Fitting an antibody to a phage tail assembly protein

A phenylalanine sits in a short, glycine-containing loop of a phage tail assembly protein from Acetobacteraceae. That loop and the nearby helices, which mix hydrophobic and charged side chains, form the site for the antibody Fv variants compared here.

The target sequence: MTNETDTTAGGELPPTLTIPLDPPIEVKGGGSYSELSLSEPLSGQVLNAEKHLKGNFGAAELRLYALTLVSQNSGVPMNVLRDYCPIGVLNRAANYLQRFIEAGQNTGDS

The starting antibody: VH: QVQLVQSGAEVKKPGASVKVSCKASGYTFTNHAMNWVRQAPGQGLEWMGEILPLNGETYYDEKFQGRVTMTRDTSISTAYMELSRLRSDDTAVYYCARRVIYNFDIELYWGQGTTVTVSS VL: DIQMTQSPSFLSASVGDRVTITCRASQSIDNFLAWYQQKPEKAPKRLIYKASSLESGVPSRFSGSGSGTEFTLTISSLQPEDFATYYCQQFYKRSFTFGQGTKLEIK

Here is the predicted structure of the unmutated complex.
């Protein structure tokens, strides 16, 4: 992964993003996760994340929105992200996915 | 690039209904809640409700419950707001607004507005 | 619903002046507040989000502050293009509510 893919919030939107987890997340009795592999979200993933926003939009609800979106897109389980993923990494992943949702496309042309 | 293009101005009599359309382009229509906000002449902005286009789920402000119906047609990326039993104080500009969630922020992106005049 | 109360409702000022508009929420909304500028016959344009974050492309003379229930929009040196109506908006709850607006006119 290059630094260019890590800073996509202000630049061009690559079709995929891999965020390294260094050191890897090791879950006792579970899996080892060395990266988040992300791509354009499916509409169902967005709808599932929207379920956390059925009223209050405070920080907790927006965090659950982000966790759900990243978990479904990356395939990393919700509890692993919630319990082991650094908040900065989660925010980078969520912001990348949200750029697809925000614009509906990554170049500004349909 | 992202555009919300609303239907044209309407003049209605009290007791009638109006249906305003909002055609979306430049983004995936089903990924974002569509909001409706109105503004009476010389007055502030008033949120009316929202629709989730993917499944059609709606959430209306209590003031409009029973008079407003929000729908959409995903095949043409268009949202609709219908307001019934119009009164003269429903005269306003009606905006559709796409809700976007990014970086712990919620932003509204607005259409051009549709003027509805209810004259008695 | 969360009530948003702006003050003043009307403000007359000269180019170059520093102005302050306040917004009070009926309950804590953390920093989930935006400031909008609206010119006649136009849809609102967002200036400030998350209470104090400046929207891209908005001049640095605009600033926002506050959290909880009390928020302030400041324009440090008014320009001719700043004469407009300003609204605060909470986005803490889905039933988004706006302040009643502050009309800023040139003296």

Every structure and binding outcome here is a computational prediction, and none comes from an experiment. Antibody residues are marked VH or VL and numbered sequentially along each chain, not by an antibody scheme. Each round mutates the best design so far, called the reference.

Q: What does VH Y102N + VL K93S do? VH Y102, in CDR-H3, lies against target N95, Q98 and R99, while VL K93, in CDR-L3, grazes the target loop from G55 to F57.

A: The pair is predicted to be neutral, so the start remains the reference. The asparagine keeps target Q98 and hydrogen bonds to E102, perhaps offsetting the lost ring. The serine still only grazes the loop.

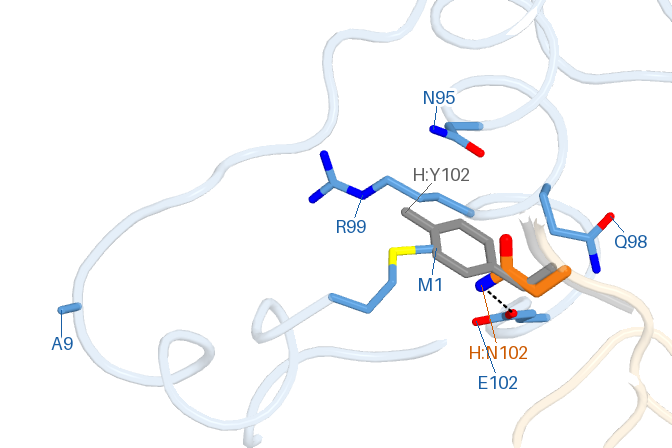
VH Y102N near target N95, Q98, R99 and E102, with the old side chain gray, the new one orange and target residues blue. In every panel, a dashed line is a polar contact in that particular model; the text goes by what most predictions agree on, which may be fewer bonds.

Q: How does VH T28S + L54R fare? T28, in CDR-H1, skims target S43 and G104, and L54, in CDR-H2, rests on target S43 and L47.

A: Predicted binding is about the same, and the reference stays. In a shifted pose, the serine remains peripheral, while the arginine keeps target L47 and forms a salt bridge with E50. VH R99 loses its own bridge to that glutamate, suggesting an even trade.

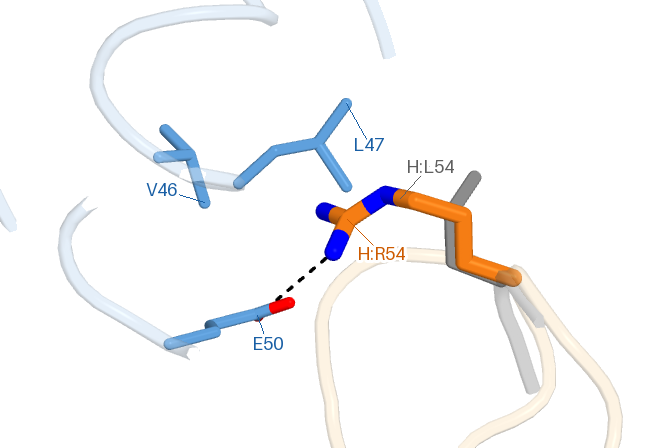
VH L54R with target V46, L47 and E50, the old binder laid onto the new pose.

Q: What about VH L52F + N55S, both in CDR-H2? L52 hardly reaches target L47 and E50, while N55 leans on target L47.

A: This is predicted to improve binding and becomes the reference. VH F52 settles against target L47 and E50, and the serine makes only faint contact. The larger ring plausibly spans a gap that leucine leaves, though neither mutation is tested alone.

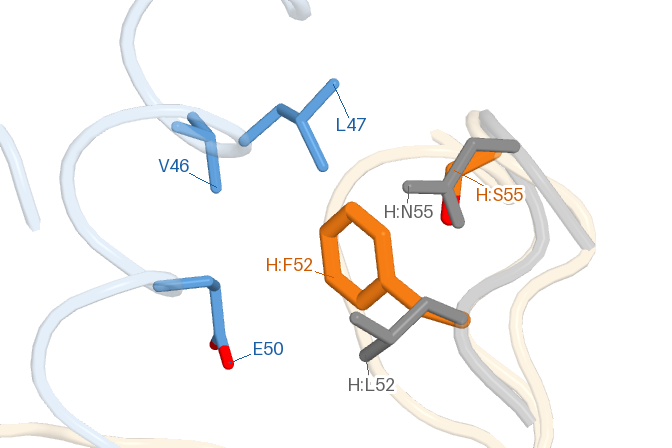
VH L52F + N55S beside target V46, L47 and E50.

Q: What follows from VH Y27W + F104R? Y27, in CDR-H1, brushes target G104, and F104, in CDR-H3, sits against target A59, L62 and R63.

A: The pair is predicted to be strongly deleterious and is dropped. The model finds no reliable pose, so new contacts cannot be read. A positive charge probably suits the neighborhood of target L62 and R63 poorly, but the tryptophan may also contribute.

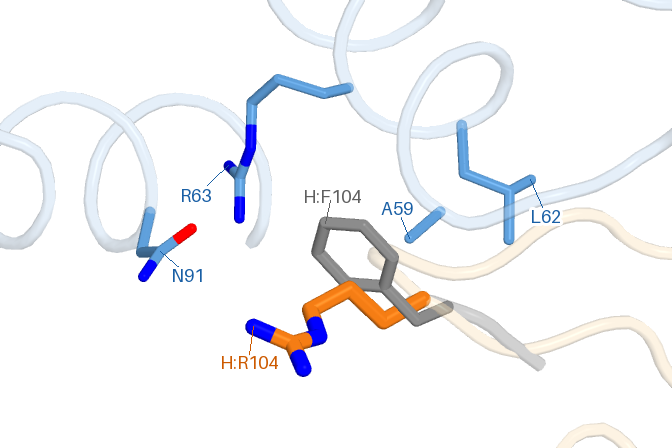
VH F104R with target A59, L62, R63 and N91.

Q: What happens with VL F91Y? This CDR-L3 phenylalanine is in marginal contact with target F57.

A: The mutation is predicted to be beneficial and is carried forward. The tyrosine is just as marginal, but VH I106 gains target L62 while VL F32 loses target F57. The hydroxyl may adjust neighboring antibody loops, as its direct contacts do not explain the gain.

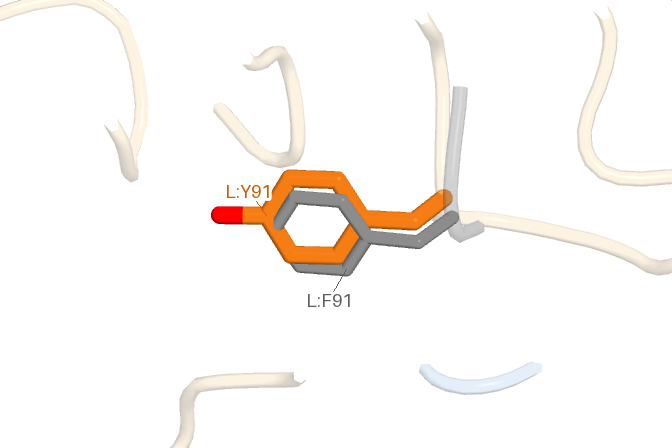
VL F91Y, with no target residue close enough to be drawn.

Q: How does VH Y27P compare? In this reference, the tyrosine lightly touches target E102, A103 and Q105.

A: It is predicted to impair binding and is not kept. Proline has no lasting target contact, and VH R98 loses its hydrogen bond to the backbone of target E102. The tyrosine may help hold its neighbors in place.

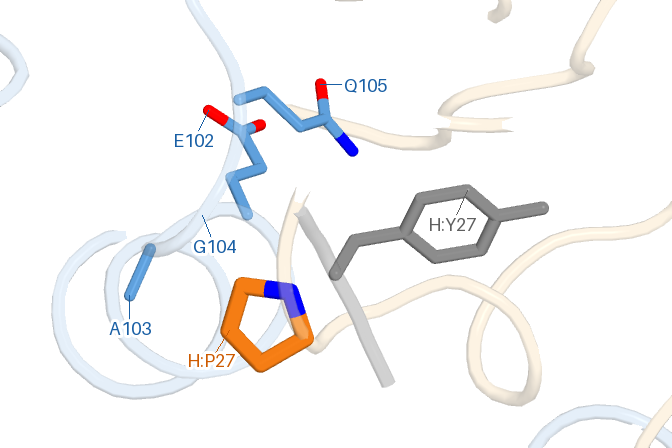
VH Y27P near target E102, A103, G104 and Q105.

Q: What does VH Y102L + VL R94I do? VH Y102 covers target N95, Q98 and R99. VL R94, in CDR-L3, hydrogen bonds to the target backbone at L53, K54 and G55 and rests on F57.

A: The pair is predicted to destabilize the complex greatly, and the reference stands. The pose shifts, and the leucine loses target R99. The isoleucine engages target G55 to F57 but gives up the bonds to L53 and K54. Its side chain cannot donate hydrogen bonds, a likely cost, though the two mutations are not separated.

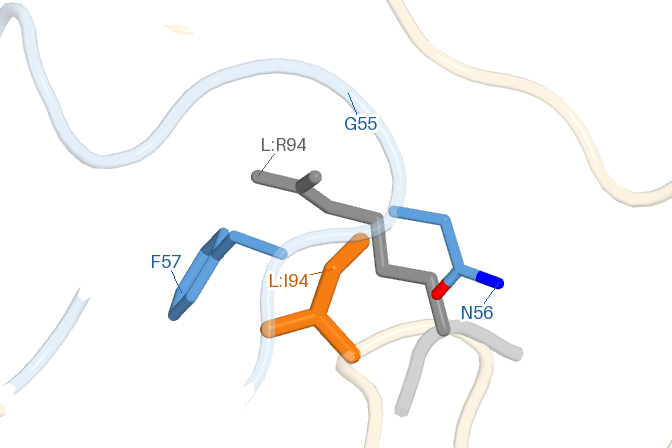
VL R94I with target G55, N56 and F57, the old binder laid onto the new pose.

Q: What about VH R99M + I101L, in CDR-H3? R99 forms the salt bridge with target E50, and I101 contacts target Y65.

A: Predicted binding is severely impaired, so neither is kept. The leucine reaches target L53 and Y65, but the methionine finds no steady partner. Losing the charge pair with target E50 seems the likelier cause.

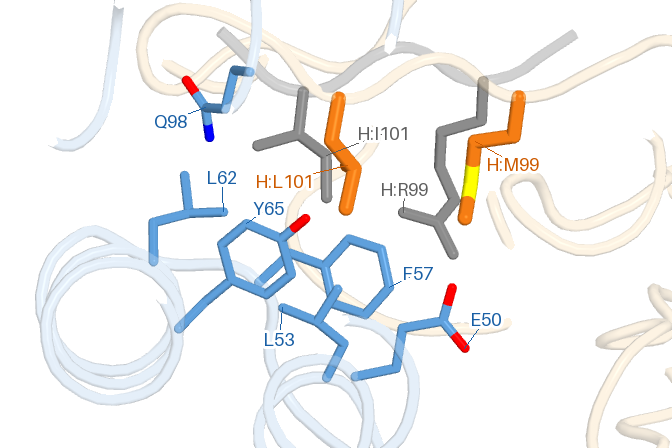
VH R99M + I101L among target E50, L53, F57 and Y65.

Q: What is the effect of VH Y27T, which replaces the ring skimming target E102, A103 and Q105?

A: It is predicted to be strongly deleterious and is set aside. Threonine makes no stable contact, the pose moves, and VH R98 again loses its bond to target E102. As with proline, a smaller residue apparently cannot provide the tyrosine's support.

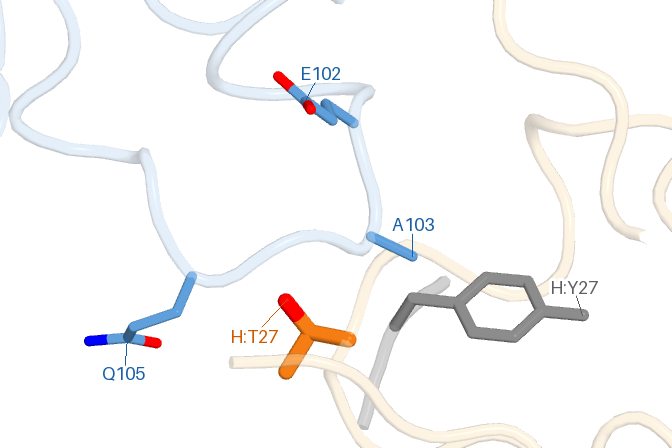
VH Y27T near target E102, A103 and Q105.

Q: How does VH N103Y + Y109N fare? In CDR-H3, N103 hydrogen bonds to target N95 and Q98, and Y109 to target E102.

A: The combination is predicted to destabilize the complex, leaving the reference in place. The new tyrosine meets target A66, N91 and A94, while VH N109 has no steady contact and VH F104 loses target L62. The new interactions seem not to repay those displaced.

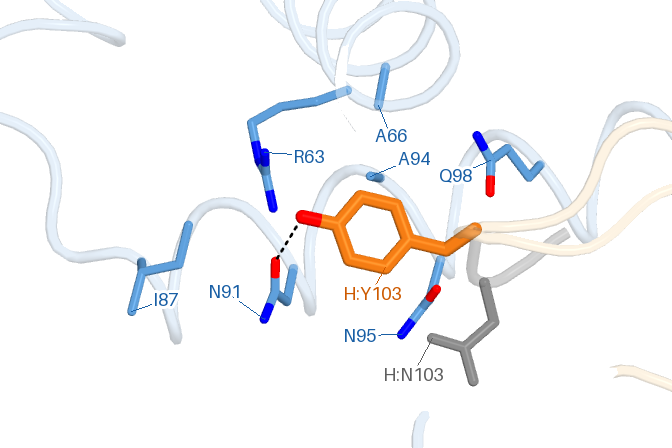
VH N103Y with target A66, N91, A94, N95 and Q98.

Q: What comes of VH F29S + R99Y? F29, in CDR-H1, has no persistent target contact, while R99 pairs with target E50.

A: A large loss of binding is predicted, and the pair is dropped. The serine stays off the target, and the tyrosine lies on target F57 in a shifted pose. As with methionine, the missing salt bridge is a plausible cause, although F29S could also disturb its own loop.

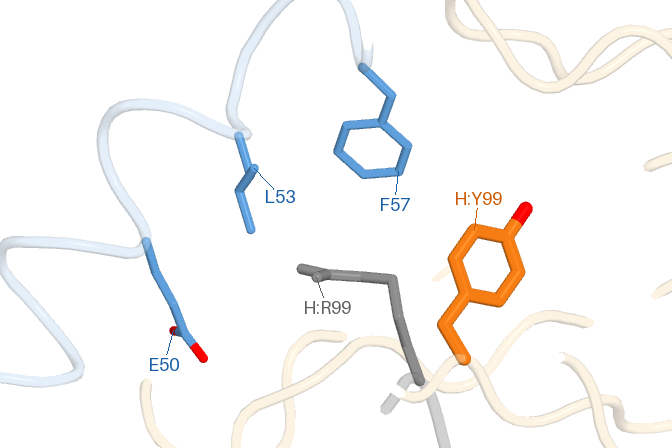
VH R99Y with target E50, L53 and F57.

Q: What does VH L54N + Y102N do? L54 rests on target S43 and L47, and Y102 on target N95, Q98 and R99.

A: It is predicted to impair binding sharply and is not adopted. VH N54 hydrogen bonds to target S43 and still touches L47, while VH N102 bonds to target E102 without the ring's packing. Y102N is part of a neutral pair earlier, so suspicion falls on the small, polar N54, though the background now differs.

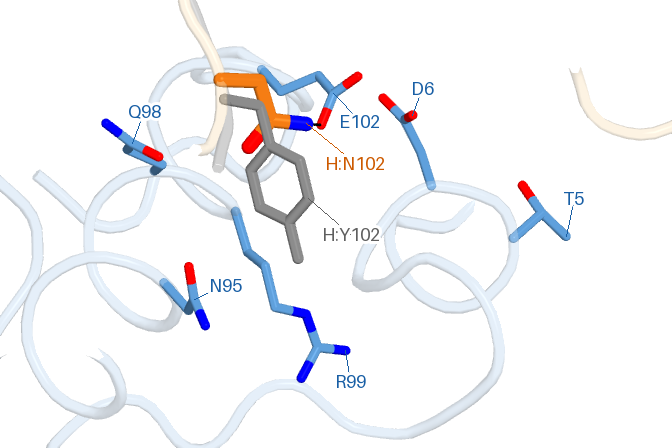
VH Y102N near target N95, Q98, R99 and E102.

Q: What about VH F29H alone, at a position with no steady hold on the target?

A: The predicted effect is neutral, and the reference is unchanged. Histidine also stays off the target, and its ring may fill the same structural role as phenylalanine's.

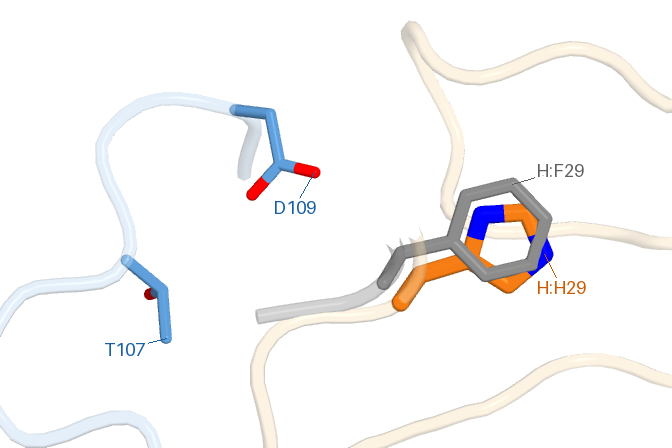
VH F29H with target T107 and D109.

Q: How does VL F32H + Y91N compare? F32, in CDR-L1, lies against target G58 and L62, and Y91 grazes target F57.

A: The pair is predicted to be deleterious and is discarded. The pose shifts, with the histidine on target A59 and the asparagine just reaching L62. Two smaller, more polar residues may support this edge of the interface less well.

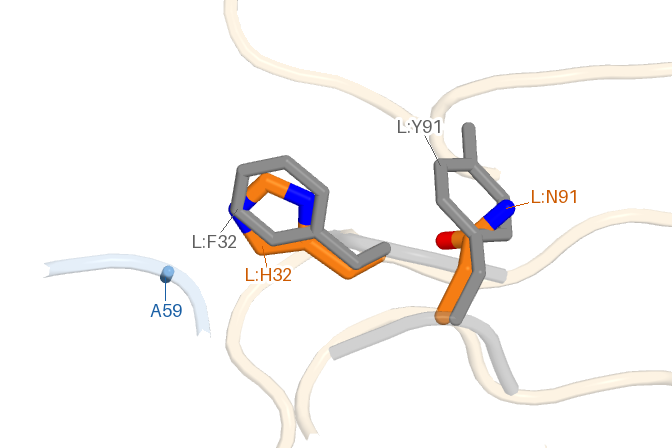
VL F32H + Y91N with target A59, the old binder laid onto the new pose.

Q: What follows from VH N31Y + VL F96L? VH N31, in CDR-H1, touches target V46 and I101, and VL F96, in CDR-L3, touches target F57.

A: The pair is predicted to stabilize the complex and becomes the reference. The tyrosine covers target S43, V46 and I101, while the leucine loses steady contact. The pose shifts, bringing VH Y59 onto target G55 and N56. Either the broader ring or the repositioning could account for the gain.

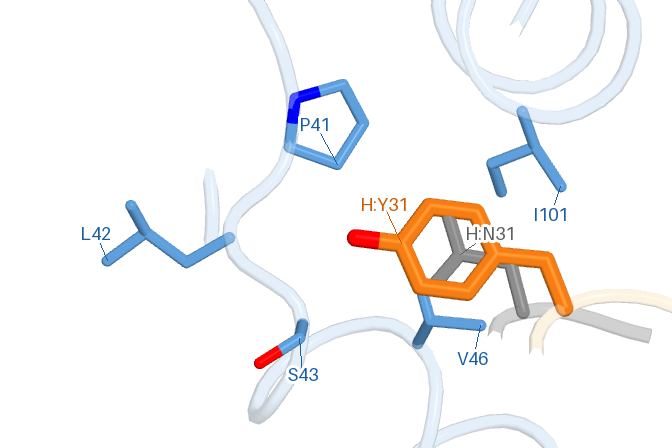
VH N31Y with target P41, L42, S43, V46 and I101.

Q: What is the effect of VH Y31M, where the tyrosine covers target S43, V46 and I101?

A: It is predicted to be strongly deleterious, so tyrosine stays. Methionine touches the same residues, although VH I101 loses target Y65. The contacts hardly explain so large a change, but a rigid ring may brace the pose better than a flexible chain.

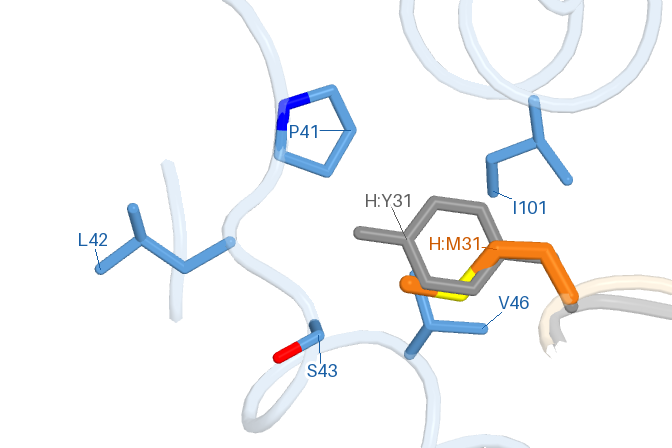
VH Y31M with target P41, L42, S43, V46 and I101.

The best design overall carries VH N31Y + L52F + N55S and VL F91Y + F96L. It is predicted to bind far better than the start, with a confidently modelled interface.

Its sequence: VH: QVQLVQSGAEVKKPGASVKVSCKASGYTFTYHAMNWVRQAPGQGLEWMGEIFPLSGETYYDEKFQGRVTMTRDTSISTAYMELSRLRSDDTAVYYCARRVIYNFDIELYWGQGTTVTVSS VL: DIQMTQSPSFLSASVGDRVTITCRASQSIDNFLAWYQQKPEKAPKRLIYKASSLESGVPSRFSGSGSGTEFTLTISSLQPEDFATYYCQQYYKRSLTFGQGTKLEIK

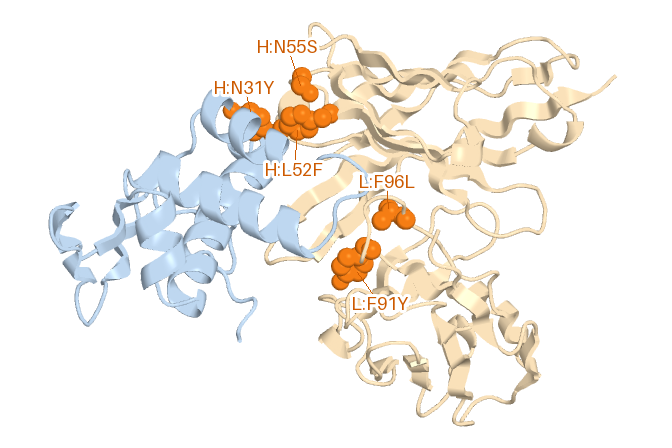
The final complex, with the target pale blue, the binder pale orange and side chains that differ from the start as orange spheres.

Along the target helix from S43 to E50, the predictions favor tyrosine at VH 31, phenylalanine at VH 52 alongside serine at VH 55, a side chain with hydrocarbon reach such as leucine at VH 54, and arginine at VH 99 to pair with target E50. Around target L62, they favor the hydrophobic VH I101, F104 and I106. The target's F57 loop offers backbone groups, which appear to suit the hydrogen-bond donor VL R94.

The predictions also favor tyrosines at VH 27 and VL 91, although both make little direct contact. They argue against shrinking VH 27 or trading the VH 31 ring for methionine and, on the weaker evidence of paired mutations, against putting a positive charge at VH 104 or leaving target E50 without a positive partner.